# Mutational analysis of a nanobody against PTS sugar transporter subunit IIA

The surface covered by the nanobody on its target, PTS sugar transporter subunit IIA from Lactobacillaceae, comprised two helical stretches and a short loop.

Target sequence: MIPILVITHGESASKLVETAEMITGKQDECQTVKFVMGESLDKLKDDIVDHINKFENTSDMLCLADLKGGTPFNVLVELTKKYPKMDIITGVNVPMLMETFIQRTIGISKENLIRKAIDAGHKGIYRYEHVLSKKDDEEF

Starting nanobody: QVQLQESGGGLVQAGGSLRLSCAVSGITSSFYLVYWYRQAPGKQRELVAIIVNEDYTLYADSAKGRFTISRDNTKNTVYLQMDNLKPEDTAVYYCNARANREEYWGQGTQVTVSS

Predicted structure:
Amino acid sequence: MIPILVITHGESASKLVETAEMITGKQDECQTVKFVMGESLDKLKDDIVDHINKFENTSDMLCLADLKGGTPFNVLVELTKKYPKMDIITGVNVPMLMETFIQRTIGISKENLIRKAIDAGHKGIYRYEHVLSKKDDEEF
Amino acid sequence: QVQLQESGGGLVQAGGSLRLSCAVSGITSSFYLVYWYRQAPGKQRELVAIIVNEDYTLYADSAKGRFTISRDNTKNTVYLQMDNLKPEDTAVYYCNARANREEYWGQGTQVTVSS
């Protein structure tokens, strides 16, 4: 099962995972890390490494960050030197997490998991549209 | 309380079909996942299929093309249609529901496929 690390500014990493788990059930091989205001980059880096070390296997690890170019993301990019098979995607949301957790149970490759996670993150965002009844619109 | 009740198992000849049912009660969330697992004697429990909703289903390789998972929300029931059954499909089949960070299991239904 592909290990998942979720990292964000503040508490949202754990709360996003908790929300997805309300639907998918509790998820093993998933770690959450928060970046706290005023925290040093070295402390954040050490905290990330400590959480990664809880995984059975880090060779296929997938990291989900909140913001491209944010501190959590930039520290993950630095850590790719230590973990050359680490993959990072950004813009983590509940649809992305749900897809990630569901798909990794069925023996998916990391490359396909990344593609599906990104797609779900986008497709899970839509504007509600008032749909008129098709029965009223049908002709003979 | 959450309850899952499987039914529809039995003895069938190879090449035959069965439809399993999983009746789900006591889940108050509008969003929950249903999984079908199976366990043959002396083997580990293995995933067969997942349903999120009518447009989102997943299958293990062993089930693709032969099994169809579906859901009737009016009856709170999930089905597993199993076609072209083989002796290696012989197992106890379990439904599993996941909601509210919890996991629930049925007691299982036996499927036996004779050659």

No binding measurements entered this work; all structures and effects were predicted. Residues are numbered sequentially along each chain, not by an antibody scheme.

Initially, the binder's CDR1 and CDR3 covered target E21 to K26, where the first helix ran into the loop. Binder L33 also reached the second helix, joining CDR2 and framework L47 over target E99 to I106. Each mutant was compared with the parent sequence, the best design at that point.

## F31Q, L33F and R98F

Judged against the parent sequence, F31Q, L33F and R98F conferred greatly diminished predicted binding. Binder F31 had rested on target I23, L33 on target I23, T24 and I102, and R98 on target T24 and G25. The mutant could not be placed reliably, perhaps because phenylalanine crowded the space between the helices.

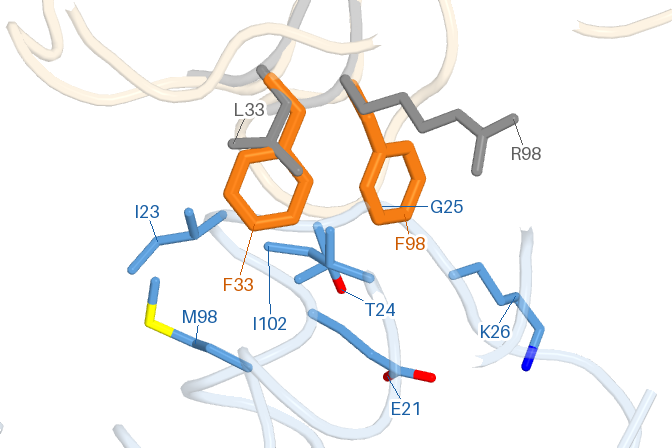
L33F and R98F, overlaid on the parent's pose near target I23, T24 and I102, with old side chains gray, new ones orange and target residues blue. Here and below, any dashes link polar atoms that lie close in one sampled model; the text counts only contacts that most of the models share.

## Y59L and R101N

Upon mutation to Y59L and R101N, the complex was predicted to form far less readily. Binder Y59 had only grazed target I106, whereas R101 had made a salt bridge and backbone hydrogen bond with target E21. No dependable pose emerged, possibly reflecting the lost charge pair.

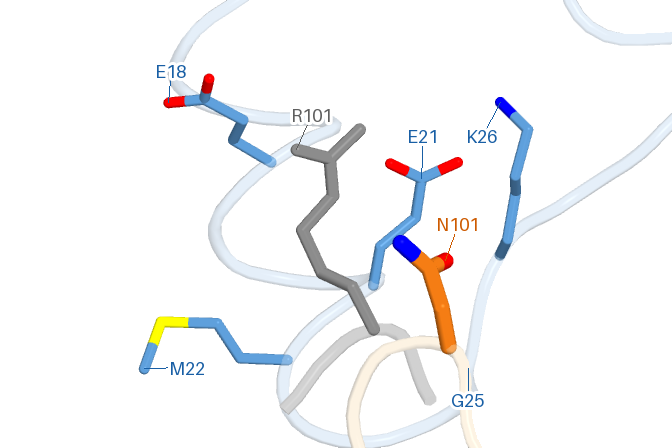
R101N beside target E18, E21 and M22.

## L58F and Y59T

L58F with Y59T likely disfavored complex formation, by a large computed margin. Binder L58 had lain against target I102 and Q103, and an aromatic ring may not have fitted there. The mutant's position was too uncertain to confirm this.

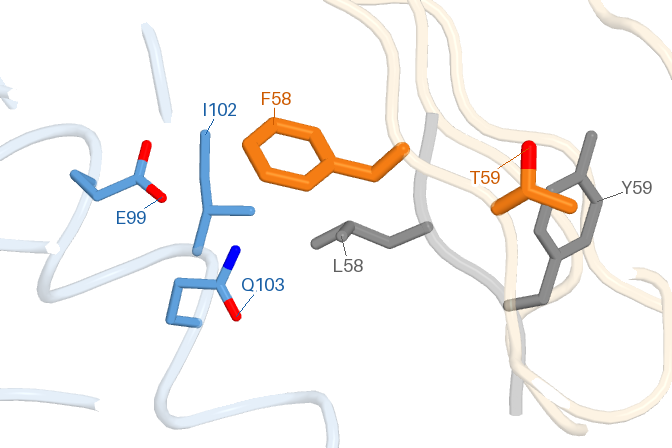
L58F and Y59T near target E99, I102 and Q103.

## L33Y and R101I

For the L33Y and R101I mutant, predicted binding deteriorated sharply. No clear binding mode remained. Tyrosine enlarged the binder residue spanning both helices, while isoleucine could not pair with target E21; either might have been responsible.

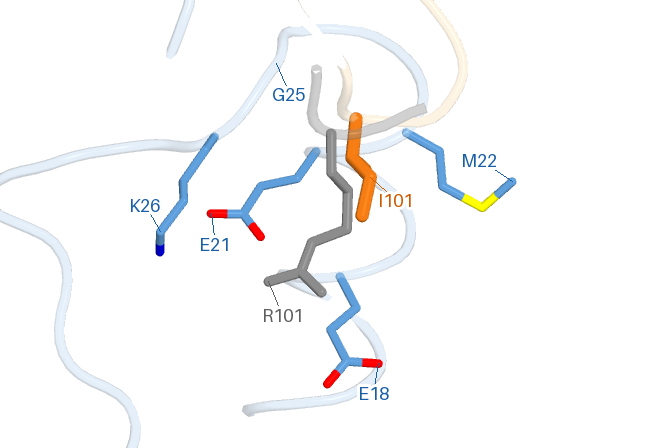
R101I, overlaid on the parent's pose near target E18, E21 and M22.

## F31M and Y56R

Relative to the parent sequence, F31M and Y56R conferred essentially no change in predicted binding, and were not retained. Methionine preserved the nonpolar contact with target I23. Arginine exchanged tyrosine's hydrogen bonds to target E99 and Q103 for a salt bridge to that glutamate, plausibly an even trade.

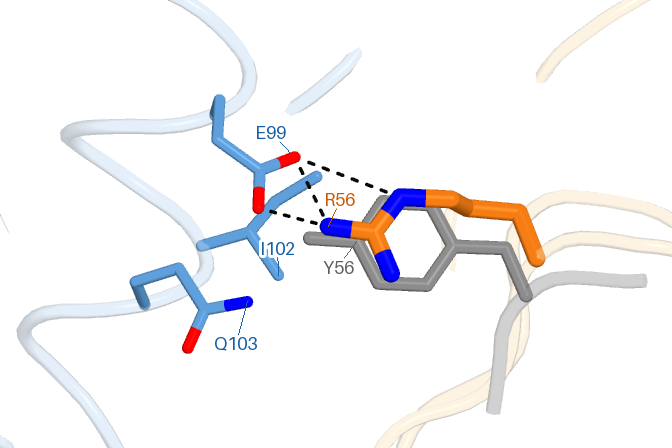
Y56R beside target E99, I102 and Q103.

## I50W and Y56E

With I50W and Y56E, the modelled complex formed much less readily. No trustworthy pose was found. Glutamate may have been repelled by target E99, the former partner of binder Y56, and tryptophan may have been too bulky where binder I50 had brushed target I102 and T105.

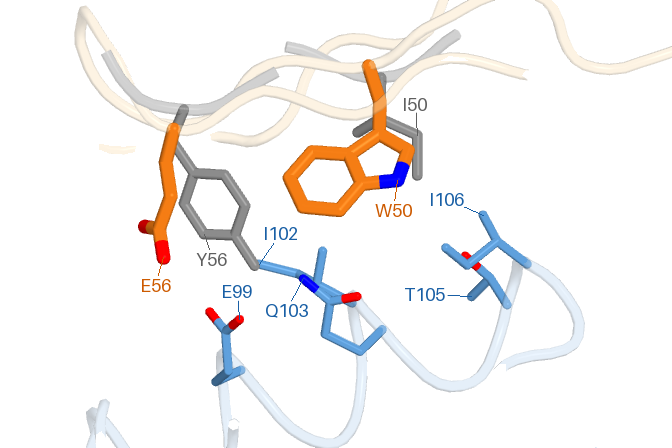
Y56E and I50W near target E99, I102 and T105.

## L58D, N100D and R101E

L58D, N100D and R101E were predicted to disfavor complex formation strongly. Binder L58 had covered target I102, while N100 and R101 had bonded to the backbone of target M22 and E21, respectively. The mutant lacked a reliable pose, conceivably because its new carboxylates faced nonpolar or already acidic surface.

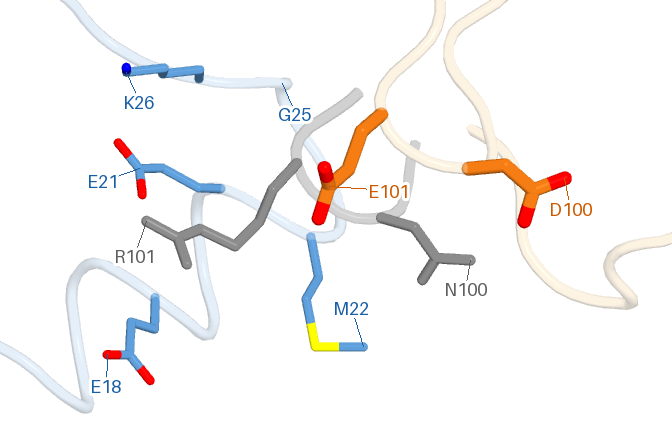
R101E and N100D near target E18, E21 and M22.

## E102N and E103Q

For the E102N and E103Q mutant, predicted binding improved, and it became the parent sequence. Binder E102 had skimmed target G25, and E103 had lacked a steady partner. Both new amides lightly touched target K26, and binder Y35 gained packing against target T105. Removing two negative charges may have suited a site bearing several glutamates.

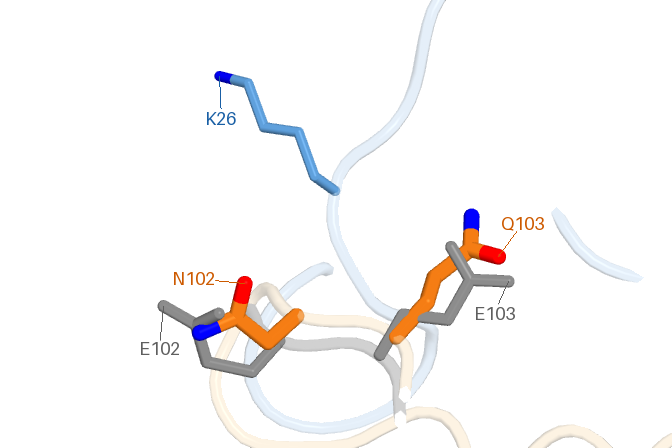
E102N and E103Q near target K26.

## F31Y and A99G

Compared with the new parent sequence, F31Y and A99G conferred much weaker predicted binding. Binder F31 had contacted target I23 and F140, with A99 lying loosely against target M22, I23 and G25. The mutant could not be positioned with confidence. A hydroxyl beside nonpolar residues or a more flexible CDR3 could have been the cause.

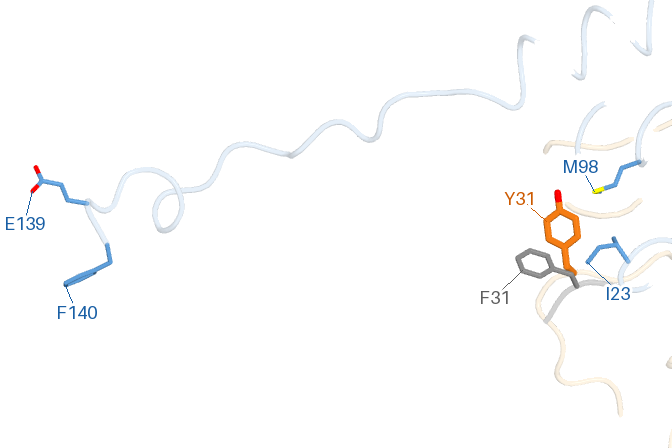
F31Y among target I23, M98 and F140.

## Y35L and V52F

Upon introduction of Y35L and V52F, the complex was predicted to form more readily, and both mutations were carried forward. Binder V52 had contacted target I102 and F140, whereas phenylalanine reached target I23 and M98, perhaps filling this hydrophobic patch better. Binder L35 made less contact with target T105 than tyrosine had, but binder I50 now settled against target I102 and T105. Binder L33 lost its packing with target I23.

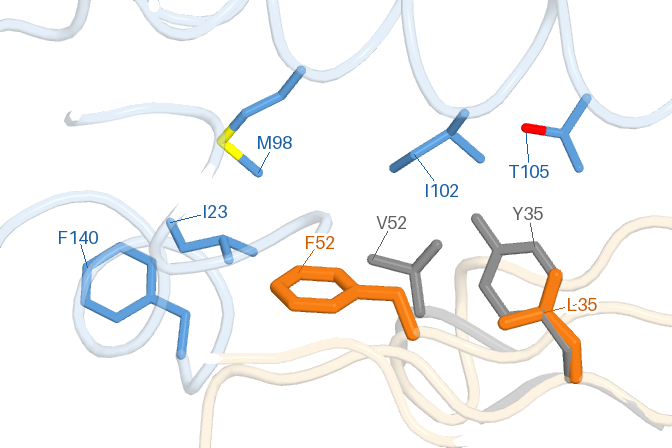
V52F and Y35L near target I23, M98, I102 and T105.

## Y56K, A99V and R101K

Y56K, A99V and R101K likely disfavored complex formation, with a large predicted loss. Binder K56 formed a salt bridge with target E99 but gave up tyrosine's packing and its hydrogen bond to target Q103. Binder K101 shifted the salt bridge from target E21 to E18 and no longer lay against target M22, while binder V99 remained peripheral. Positive charge alone thus seemed insufficient.

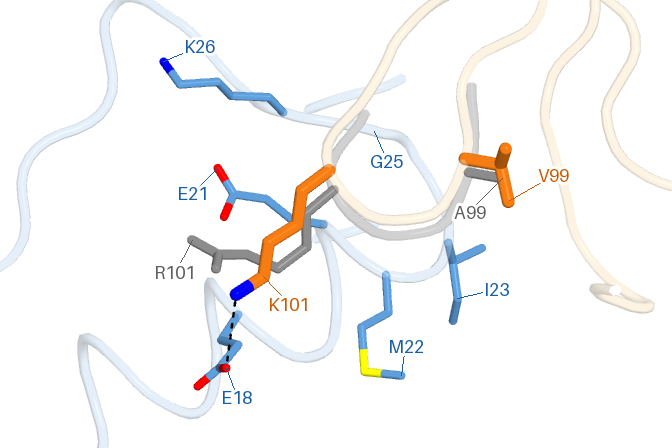
R101K and A99V near target E18, E21, M22 and I23.

## F31D and Y59W

For the F31D and Y59W mutant, computed binding deteriorated greatly. Aspartate only grazed target M22 and I23, and tryptophan lost the faint contact with target I106. Placing a charge where phenylalanine had covered target I23 was a plausible cause.

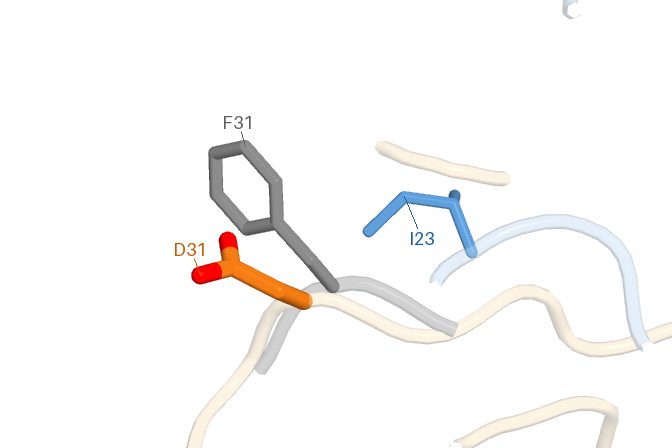
F31D beside target I23.

## F31M, N53T and N102D

Judged against the parent sequence, F31M, N53T and N102D conferred improved predicted binding, and all were retained. Binder M31 still covered target I23, T53 had no steady partner, and D102 stayed loosely beside target G25 and K26. Binder L58 gained packing against target I102 as binder I50 lost it, and binder R98 and R101 lost contacts with target T24 and K26, respectively. These shifts did not clearly explain the gain.

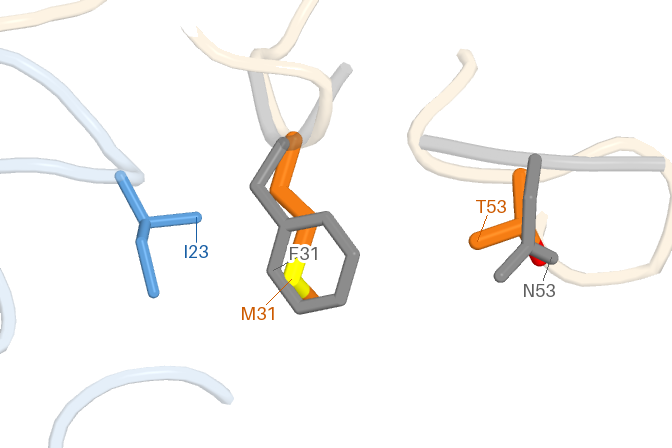
F31M and N53T near target I23.

## A99P and N100G

With A99P and N100G, the modelled complex formed less readily. Glycine kept the backbone hydrogen bond to target M22, while proline retained only one of alanine's light contacts, also with M22. Binder L33 and R98 gained contacts with target I23 and T24, respectively, so the cost may have lain in CDR3 conformation.

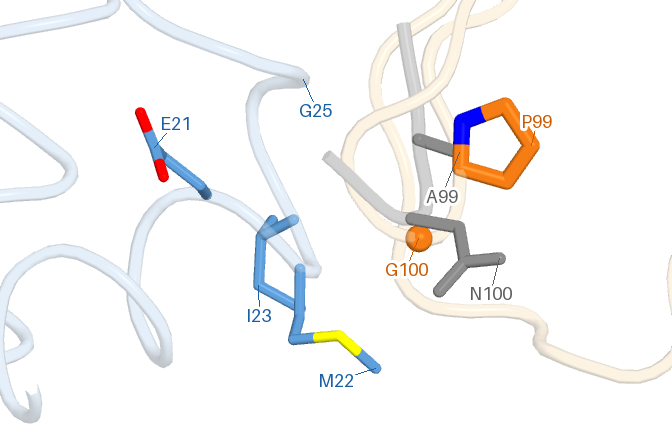
N100G and A99P near target E21, M22 and I23.

## M31L and L58N

M31L with L58N was expected to disfavor complex formation strongly. Binder L31 lost hold of target I23, and N58 merely brushed target Q103 and I106, where leucine had packed against both and against target I102. Nonpolar contact thus receded on both helices, which probably accounted for the result.

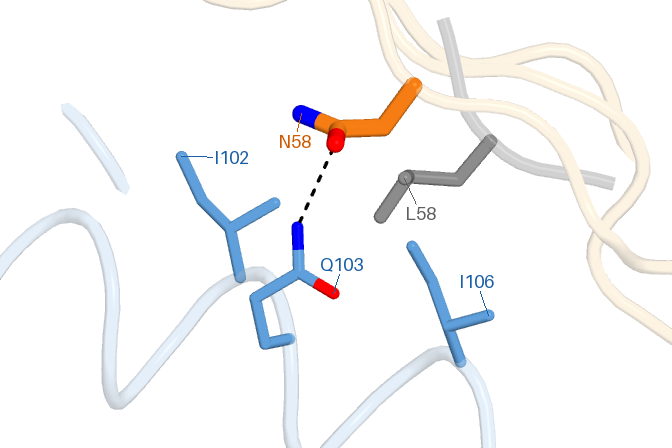
L58N beside target I102, Q103 and I106.

## L33H and R101H

For the L33H and R101H mutant, predicted binding fell steeply. No credible pose remained. Histidine, polar and mostly uncharged, probably replaced neither leucine's packing against target T24 and I102 nor arginine's salt bridge to target E21.

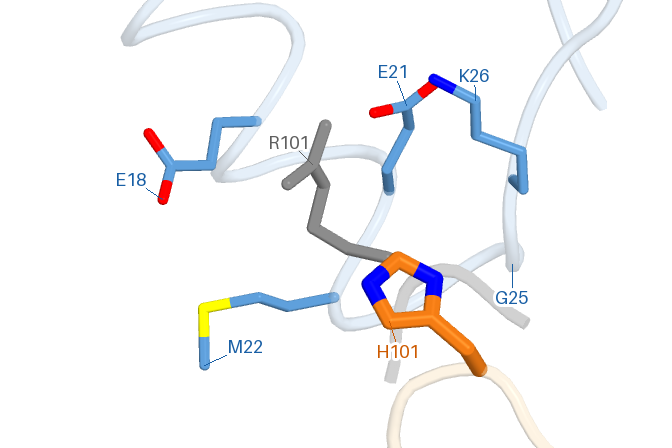
R101H beside target E18, E21 and M22.

## F52V and Q103H

Against the parent sequence, F52V and Q103H conferred no appreciable change in predicted binding, and were not kept. Valine held target I102 but relinquished target I23 and M98. Histidine, replacing a glutamine with no steady partner, packed against target G25 and K26 and hydrogen-bonded to the latter's backbone. Gain and loss may have cancelled.

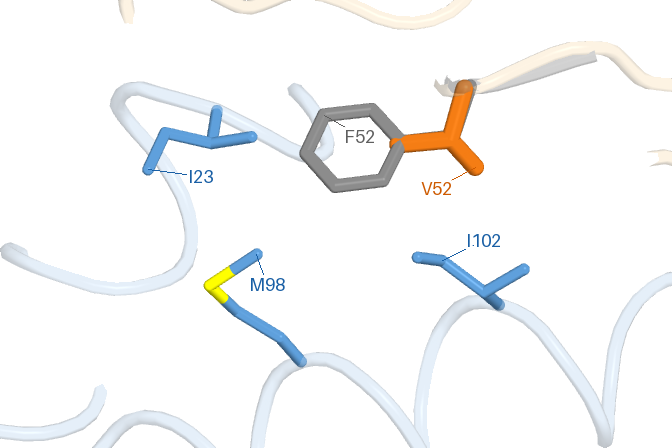
F52V near target I23, M98 and I102.

## L35S and R101Y

Upon mutation to L35S and R101Y, the complex was predicted to form far less readily. Tyrosine still lay across target E18, E21 and M22, but without arginine's salt bridge or backbone hydrogen bond. Serine lost the light contact with target T105, and binder I50 no longer packed against target T105 and I106. Either set of losses could have mattered.

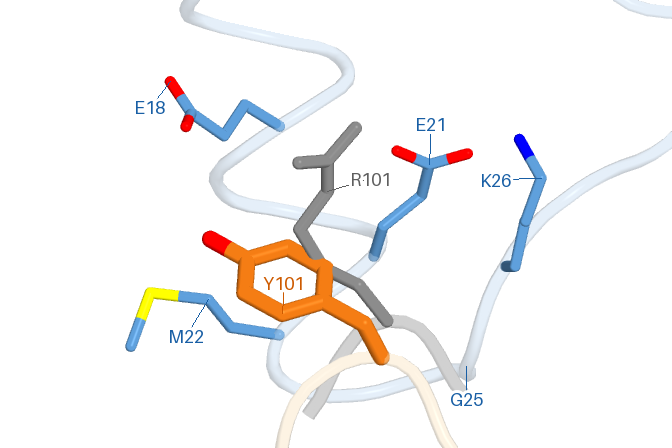
R101Y beside target E18, E21 and M22.

## The resulting design and the target's preferences

The best design carried F31M, Y35L, V52F, N53T, E102D (by way of asparagine) and E103Q. Its predicted binding was far better than that of the starting nanobody, and its interface was modelled with confidence.

Final sequence: QVQLQESGGGLVQAGGSLRLSCAVSGITSSMYLVLWYRQAPGKQRELVAIIFTEDYTLYADSAKGRFTISRDNTKNTVYLQMDNLKPEDTAVYYCNARANRDQYWGQGTQVTVSS

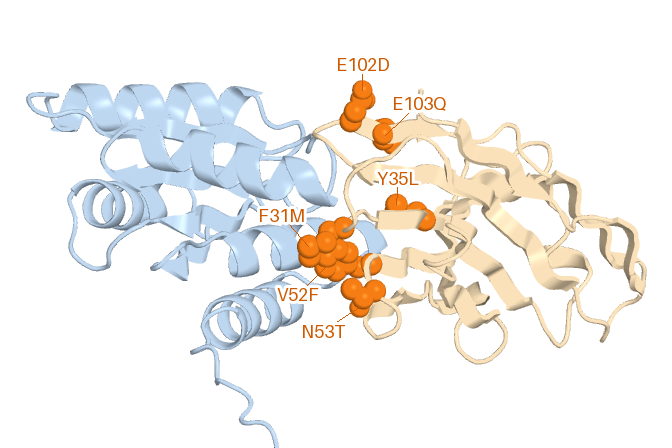
The final complex, with the target pale blue, the binder pale orange and side chains differing from the start as orange spheres.

Because mutations always came in combination, preferences at single positions remained inferences. The predictions favored a hydrophobic center: binder M31 or F31 over target I23, L33 between target T24 and I102, and L47, I50 and L58 along the second helix. Binder F52 extended this cover to target M98 and was favored together with L35, although valine served when accompanied by H103.

At the acidic edges, the predictions favored binder R101, which combined packing, a backbone hydrogen bond and a salt bridge at target E21, next to the backbone bond from binder N100 to target M22. Opposite target E99, they accepted tyrosine or arginine at binder position 56.

The changes to avoid, on these predictions, were acidic residues at binder positions 31, 56, 58 and 101, aromatic rings at 33, 50 and 58, polar residues at 58, and glycine or proline within 99 to 100. Every mutant that replaced binder R101, even with lysine, was predicted to bind far less well.